Scientist: The site on coenzyme PQQ synthesis protein D (PqqD) from Brevibacillus mixes greasy patches with acidic side chains, across both helices and strands. How does a 90-residue minibinder cover those patches without stranding the charges away from water?

The target is: MMSPYQVNKDIFYDQNAEGIFVLTPEGQTILFEDEVACTLWTHICTKETITLEEMLKEISGKFNVNTENTMITNDIQMFLDELVRHRLLTT

The starting binder is: SLNLSEEEIREQIRRAIGGKNPSPAKIIRMQIRLYRLAAAEVRAEGPDPKKEAQLQKLREQVEAALREVEKNPGNYPPKMRQRLKEVLRQ

Predicted structure:
């Protein structure tokens, strides 16, 4: 049912003690400071495509959360939509 | 912590969506690091139009950062201006 997101494989980013710094195609710079955001970004970067279901599986495998929780699902959906807005993912 | 609560996990995701922005000085340090990495890749791998365009975008960011620091020097660490000038010479 849900269409996959295409992962932009040309994104330049770097990780250090402060987090993951990402250069967007529009020339903006984004910082992912927190463990959860860094985990989600790192997982996305290993893939050619990604779905909401795959992201929920990743977060539940790394962070003991209930994936039937509609609130966490909505948060992940909004995160993916934000990455689309920055052209880090495409639909 | 390895035992983040569900609410802490949600907060970290929400912060990534549009929470607090990093300080301007932190953003400039990040831009410098990315510029240096991109420049090193271009030197090591030879001509690649995609990587050269990426480097040019990062150079433009560093140039804009220098103009910002020169305009508002009191908002930045004392040596930031010289650091940006040195980076642009590379």
């Amino acid at each position: 049912m849900m269409s996959p997101y295409q992962v932009n494989k040309d994104i330049f980013y770097d990780q250090n003690a402060e987090g993951i710094f990402v250069l967007t195609p529009e020339g903006q710079t984004i910082l992912f400071e927190d463990e959860v955001a860094c985990t989600l970004w790192t997982h996305i970067c290993t893939k050619e495509t990604i779905t909401l279901e795959e992201m929920l599986k990743e977060i539940s495998g790394k962070f003991n959360v209930n994936t039937e929780n509609t609130m966490i699902t909505n948060d992940i959906q909004m995160f993916l939509d934000e990455l689309v807005r920055h052209r880090l993912l495409t639909t | 912590s390895l035992n983040l609560s569900e609410e802490e996990i949600r907060e970290q995701i929400r912060r990534a969506i549009g929470g607090k922005n990093p300080s301007p000085a932190k953003i400039i340090r990040m831009q410098i690091r990315l510029y240096r990495l991109a420049a090193a890749e271009v030197r090591a791998e030879g001509p690649d139009p995609k990587k050269e365009a990426q480097l040019q975008k990062l150079r433009e960011q560093v140039e804009a950062a220098l103009r910002e620091v020169e305009k508002n020097p009191g908002n930045y660490p004392p040596k930031m201006r010289q650091r940006l000038k040195e980076v642009l010479r590379q």

Colleague: We can compare designs, though every structure and binding effect here is computed rather than measured.

Scientist: Take the starting binder as the current lead. How does a design differing only by I13W compare?

Colleague: Its predicted affinity is far lower. In the binder's first helix, Ile13 meets target Val36, Asp75 and Ile76. Tryptophan also reaches Leu40, Ile59 and Phe79, but binder Arg14 loses its salt bridge to target Asp75. The bulky ring probably displaces its neighbours.

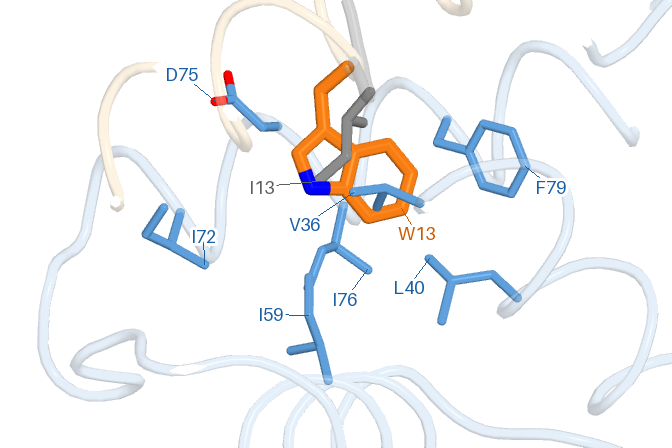
I13W near target Val36, Asp75 and Phe79, with the old side chain gray, the new one orange and target residues blue. Throughout, dashed lines are the polar contacts of just the one model drawn; only those that persist from model to model count as bonds in the text.

Scientist: If P22V is the only difference, does binding stay the same?

Colleague: Yes, roughly, in the prediction. The loop proline rests against target Leu31, whereas valine only grazes Leu31 and Glu33. That contact seems to contribute little.

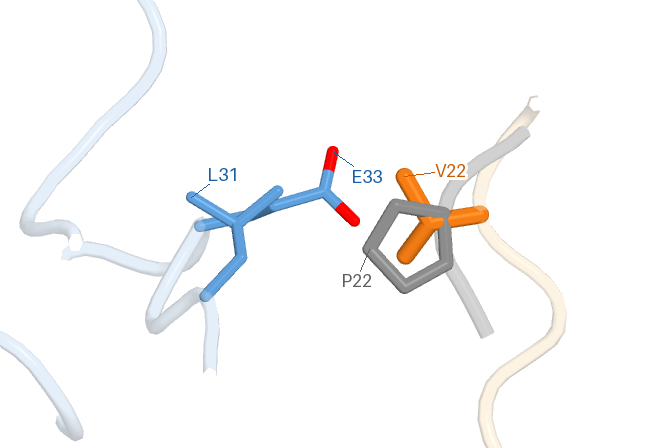
P22V beside target Leu31 and Glu33.

Scientist: Does E6S damage binding?

Colleague: No, predicted binding is stable. Glu6, in the binder's first helix, touches target Val65 and hydrogen-bonds to Asn69. The shorter serine hardly reaches either, so both interactions look dispensable.

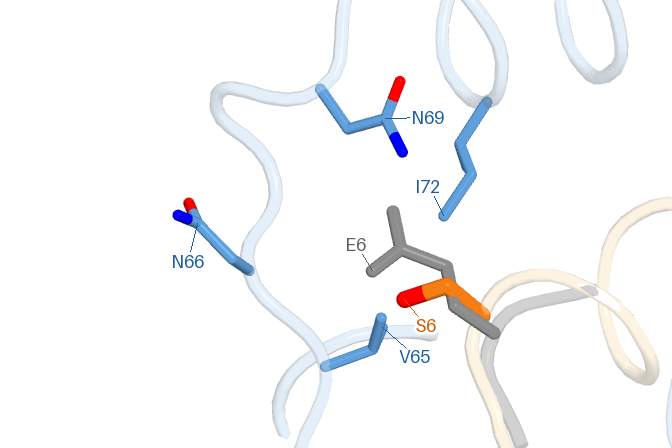
E6S near target Val65, Asn69 and Ile72.

Scientist: Should L58V be avoided?

Colleague: Not necessarily; it is predicted to be neutral. Leu58, in the binder's third helix, spans target Phe12 and Leu23. Valine keeps only Leu23, which apparently suffices.

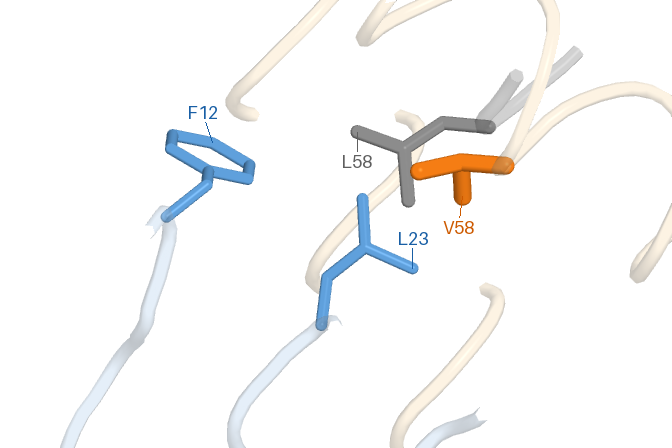
L58V beside target Phe12 and Leu23.

Scientist: Would you expect Q61Y to improve, impair or maintain binding?

Colleague: It is expected to maintain it. This third-helix position trades a hydrogen bond to the target backbone at Gly27 for one at Thr24, and the ring lies against Leu23 and Gly27. Contacts elsewhere come and go, perhaps cancelling out.

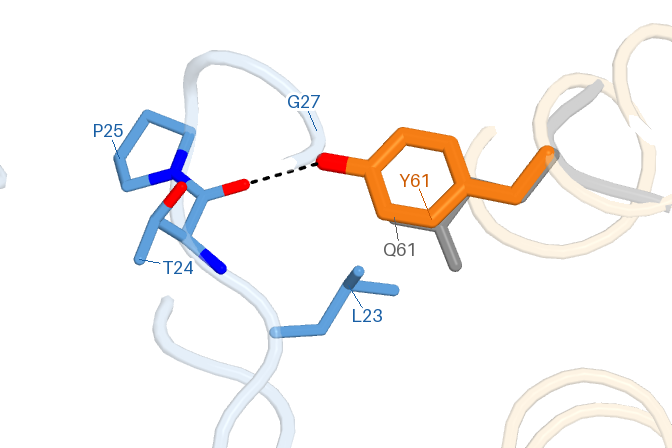
Q61Y near target Leu23, Thr24 and Gly27, with the old binder laid onto the new pose.

Scientist: Imagine changing only I9V. How does affinity compare?

Colleague: Computed affinity is comparable. Though a carbon smaller, valine keeps the first helix against the same hydrophobic patch: target Val36, Ile59, Phe63 and Val65. The starting binder remains the current lead.

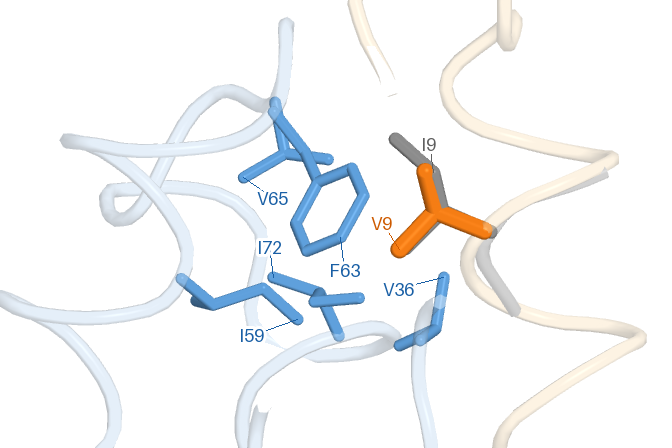
I9V among target Val36, Ile59, Phe63 and Val65.

Scientist: With V42I alone, is binding unchanged?

Colleague: No, predicted binding increases, and this design becomes the current lead. Val42, in the binder's second helix, has no lasting target contact, while isoleucine reaches target Phe12. Binder Glu41 also meets that ring as binder Leu34 and Leu58 leave it. The extra carbon may help cover the aromatic surface more snugly.

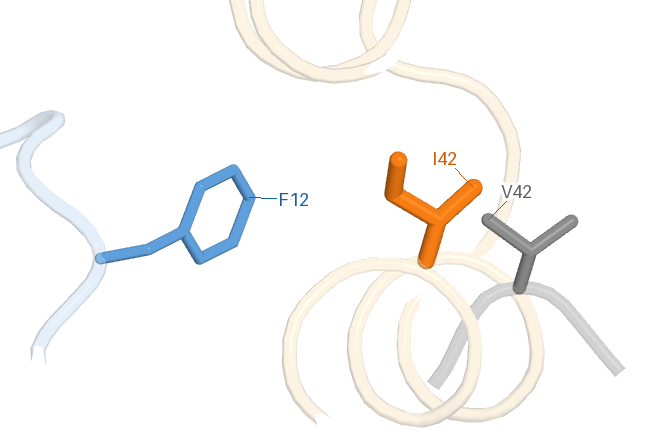
V42I beside target Phe12.

Scientist: Does adding R15N do any harm?

Colleague: No, modelled binding improves, and the edit is carried forward. Arg15, in the binder's first helix, forms a salt bridge with target Asp34, while asparagine makes no persistent contact. Binder Lys20 now pairs with Asp34 instead, and may be the better-placed partner.

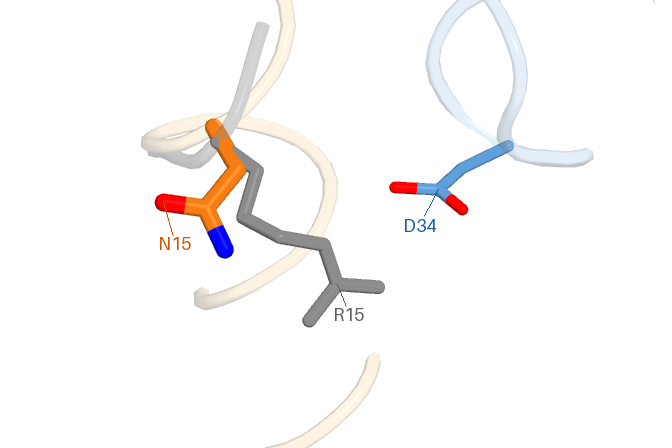
R15N near target Asp34.

Scientist: Is I13S an edit to avoid?

Colleague: No, it boosts predicted binding and joins the current lead. Isoleucine by now contacts target Val36, Ile59, Ile72, Asp75 and Ile76, a surface that serine only brushes. Meanwhile, binder Ile17 gains target Ile30 and Phe32. A small residue may let the helix and following loop settle better, which also fits the tryptophan result.

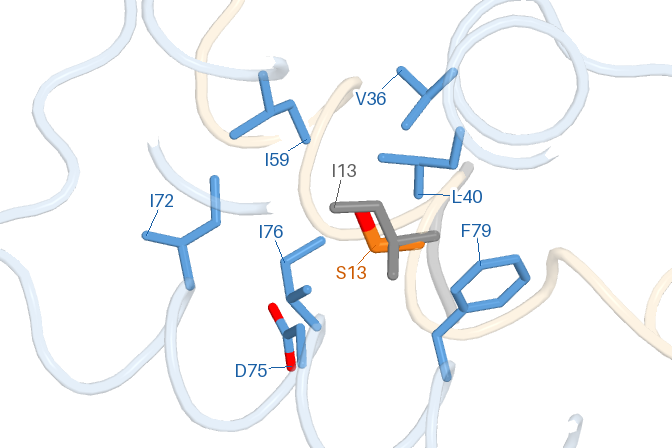
I13S near target Val36, Ile59, Asp75 and Ile76.

Scientist: What is your estimate for R33I?

Colleague: It is predicted to impair binding severely. Arg33, in the binder's second helix, lies along target Asp14 and Asn16 and forms a salt bridge with Asp14. Isoleucine scarcely reaches them and carries no charge, so losing that pairing is the likely cost.

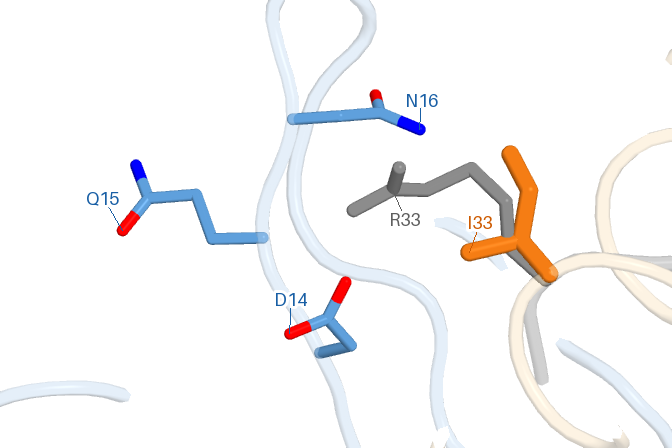
R33I beside target Asp14 and Asn16.

Scientist: Picture the current lead with just I9M. Where does its affinity stand?

Colleague: Lower, by prediction. Methionine touches the same target residues as isoleucine, so those contacts don't explain it. Since valine is tolerated, this patch may prefer a compact, branched side chain to a long, flexible one.

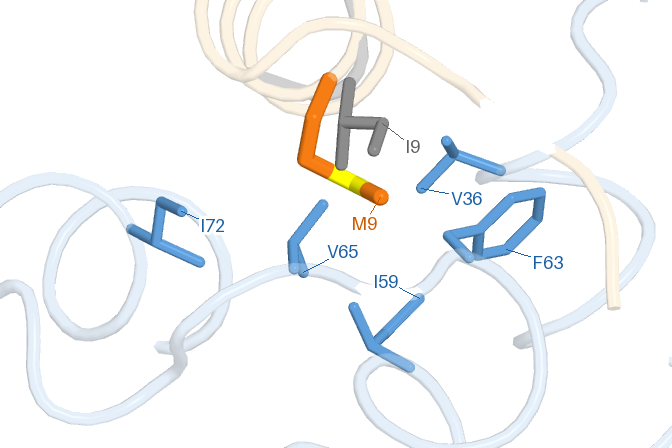
I9M among target Val36, Ile59, Phe63 and Val65.

Scientist: Would binding stay the same with only I42W?

Colleague: No, it is computed to fall sharply. Isoleucine's contact with target Phe12 disappears, and tryptophan finds no stable replacement. Binder Gln31 also loses target Phe21. Where valine seems a little short, tryptophan seems too large to fit.

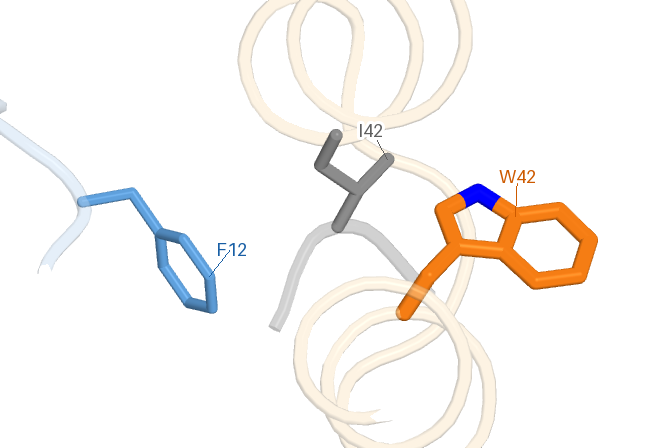
I42W near target Phe12.

Scientist: Is Q12N damaging?

Colleague: It is; predicted binding suffers. From the binder's first helix, Gln12 hydrogen-bonds to the target backbone at Glu35 and Val36. Asparagine still touches target Asp34 and Val36 but loses those bonds, presumably because the same amide on a shorter stalk cannot reach.

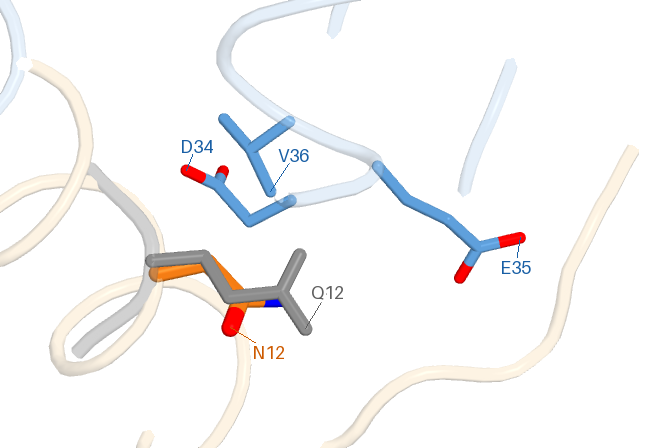
Q12N beside target Asp34, Glu35 and Val36.

Scientist: Should a designer steer clear of A16M?

Colleague: Not necessarily; the modelled effect is neutral. This loop alanine touches target Ala37 and Phe79, and methionine adds Val36, Leu40 and Ile76. The first helix loses contacts, including its hydrogen bond to target Asn69, which may offset the added burial.

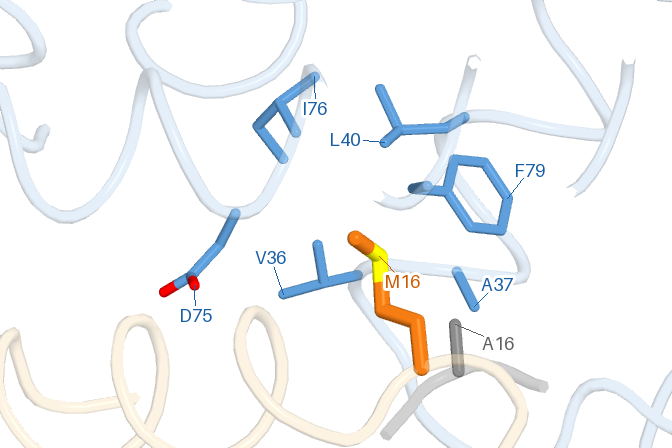
A16M among target Ala37, Leu40, Ile76 and Phe79.

Scientist: Is L58Y likely to help, hurt or change nothing?

Colleague: It is expected to hurt binding badly. In the current lead, this leucine touches only target Leu23. Tyrosine adds Phe12 and Gly27, but binder Lys26 loses its hydrogen bond to the backbone of target Glu18, and binder Gln31 leaves target Phe21. With valine tolerated earlier, excess bulk shifting the second helix is a plausible cause.

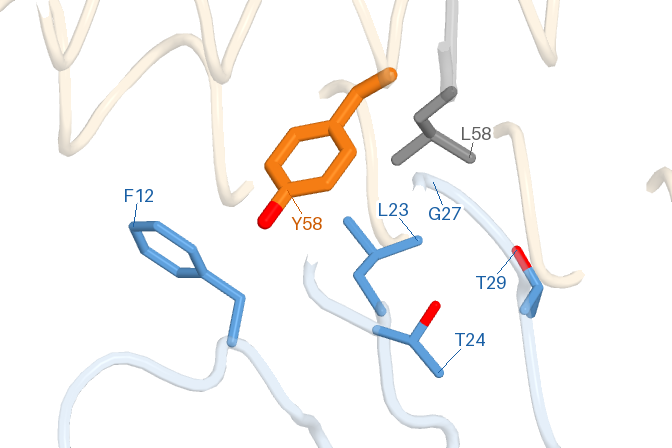
L58Y near target Phe12, Leu23 and Gly27.

Scientist: Suppose the sole edit is R10K. How does that compare?

Colleague: Predicted affinity is lower. Arg10, in the binder's first helix, lies against target Met71 and Ile72 while forming a salt bridge with Asp75. Lysine merely touches Asp75. Positive charge alone seems insufficient without arginine's reach and broad, flat tip.

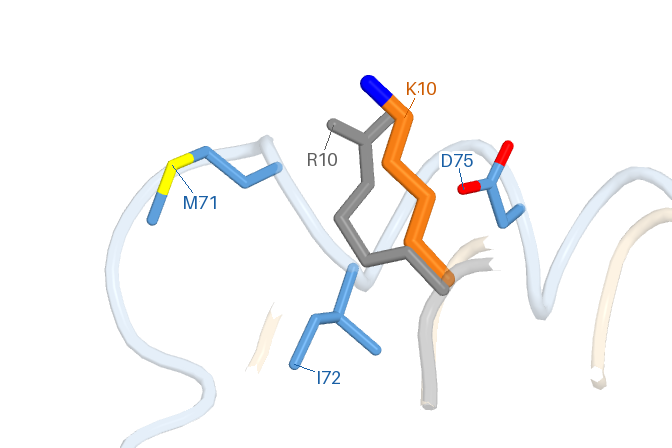
R10K beside target Met71, Ile72 and Asp75.

Scientist: Does binding hold steady if E6Y is the only change?

Colleague: Yes, it is predicted to stay about the same. Tyrosine exchanges target Val65 and Asn69 for contacts with Thr70 and Ile72 and a hydrogen bond to the Met71 backbone. As with serine, the position looks permissive.

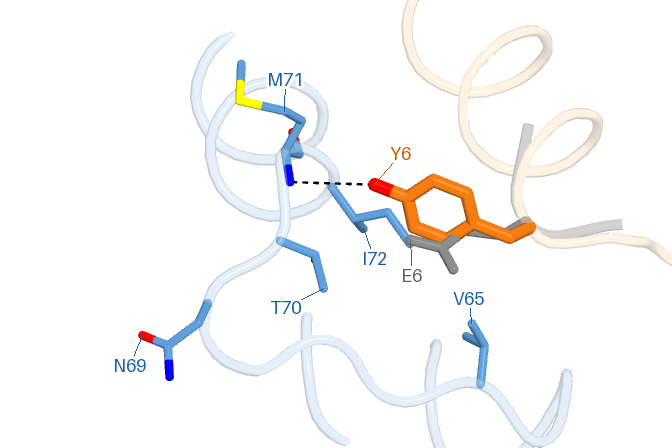
E6Y near target Asn69, Thr70, Met71 and Ile72.

Scientist: Does Q31N compromise binding?

Colleague: It does, and the predicted loss is large. Gln31, in the binder's second helix, rests against target Phe21. Asparagine instead hydrogen-bonds to target Thr29, and binder Lys26 loses its bond to the backbone of target Glu18. The shorter side chain may draw the helix into a poorer position.

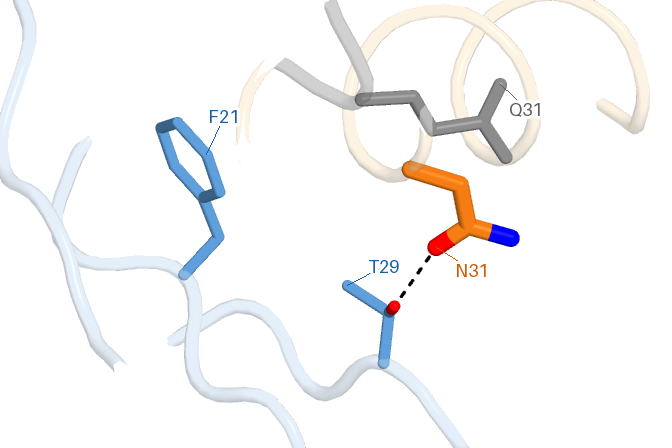
Q31N beside target Phe21 and Thr29.

Scientist: Which design comes out best overall?

Colleague: The one carrying V42I, R15N and I13S. It is predicted to bind far better than the start, with a confidently modelled interface.

Its sequence is: SLNLSEEEIREQSRNAIGGKNPSPAKIIRMQIRLYRLAAAEIRAEGPDPKKEAQLQKLREQVEAALREVEKNPGNYPPKMRQRLKEVLRQ

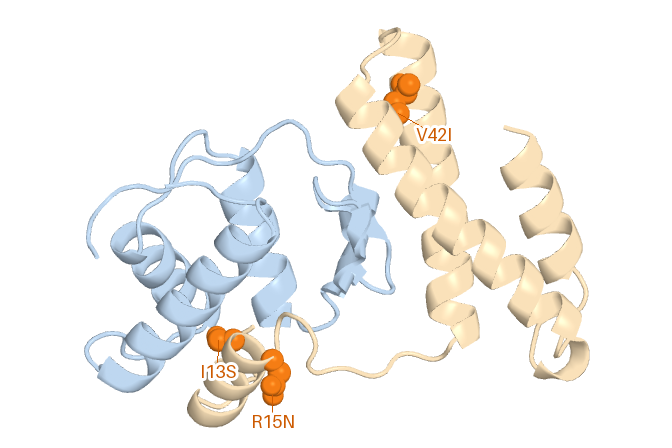
The final complex, with the target pale blue, the binder pale orange and the side chains from I13S, R15N and V42I as orange spheres.

Scientist: So what does this target want from a binder?

Colleague: The predictions favor well-placed positive charges facing its acids: binder Arg10 against target Asp75, binder Arg33 against target Asp14, and apparently binder Lys20, rather than an arginine at 15, against target Asp34. They also favor glutamine's length at binder positions 12 and 31, to reach the target's backbone and its Phe21 ring respectively.

The greasy patches appear to suit moderate, branched side chains on the binder: isoleucine or valine at 9, isoleucine at 42, and leucine or valine at 58. Position 13 does best with little serine, while 6, 16, 22 and 61 tolerate the replacements tried.

The predictions argue against methionine at 9, shortening those glutamines, replacing the arginines at 10 and 33, and placing large aromatic rings at 13, 42 or 58, even where a ring touches more of the target.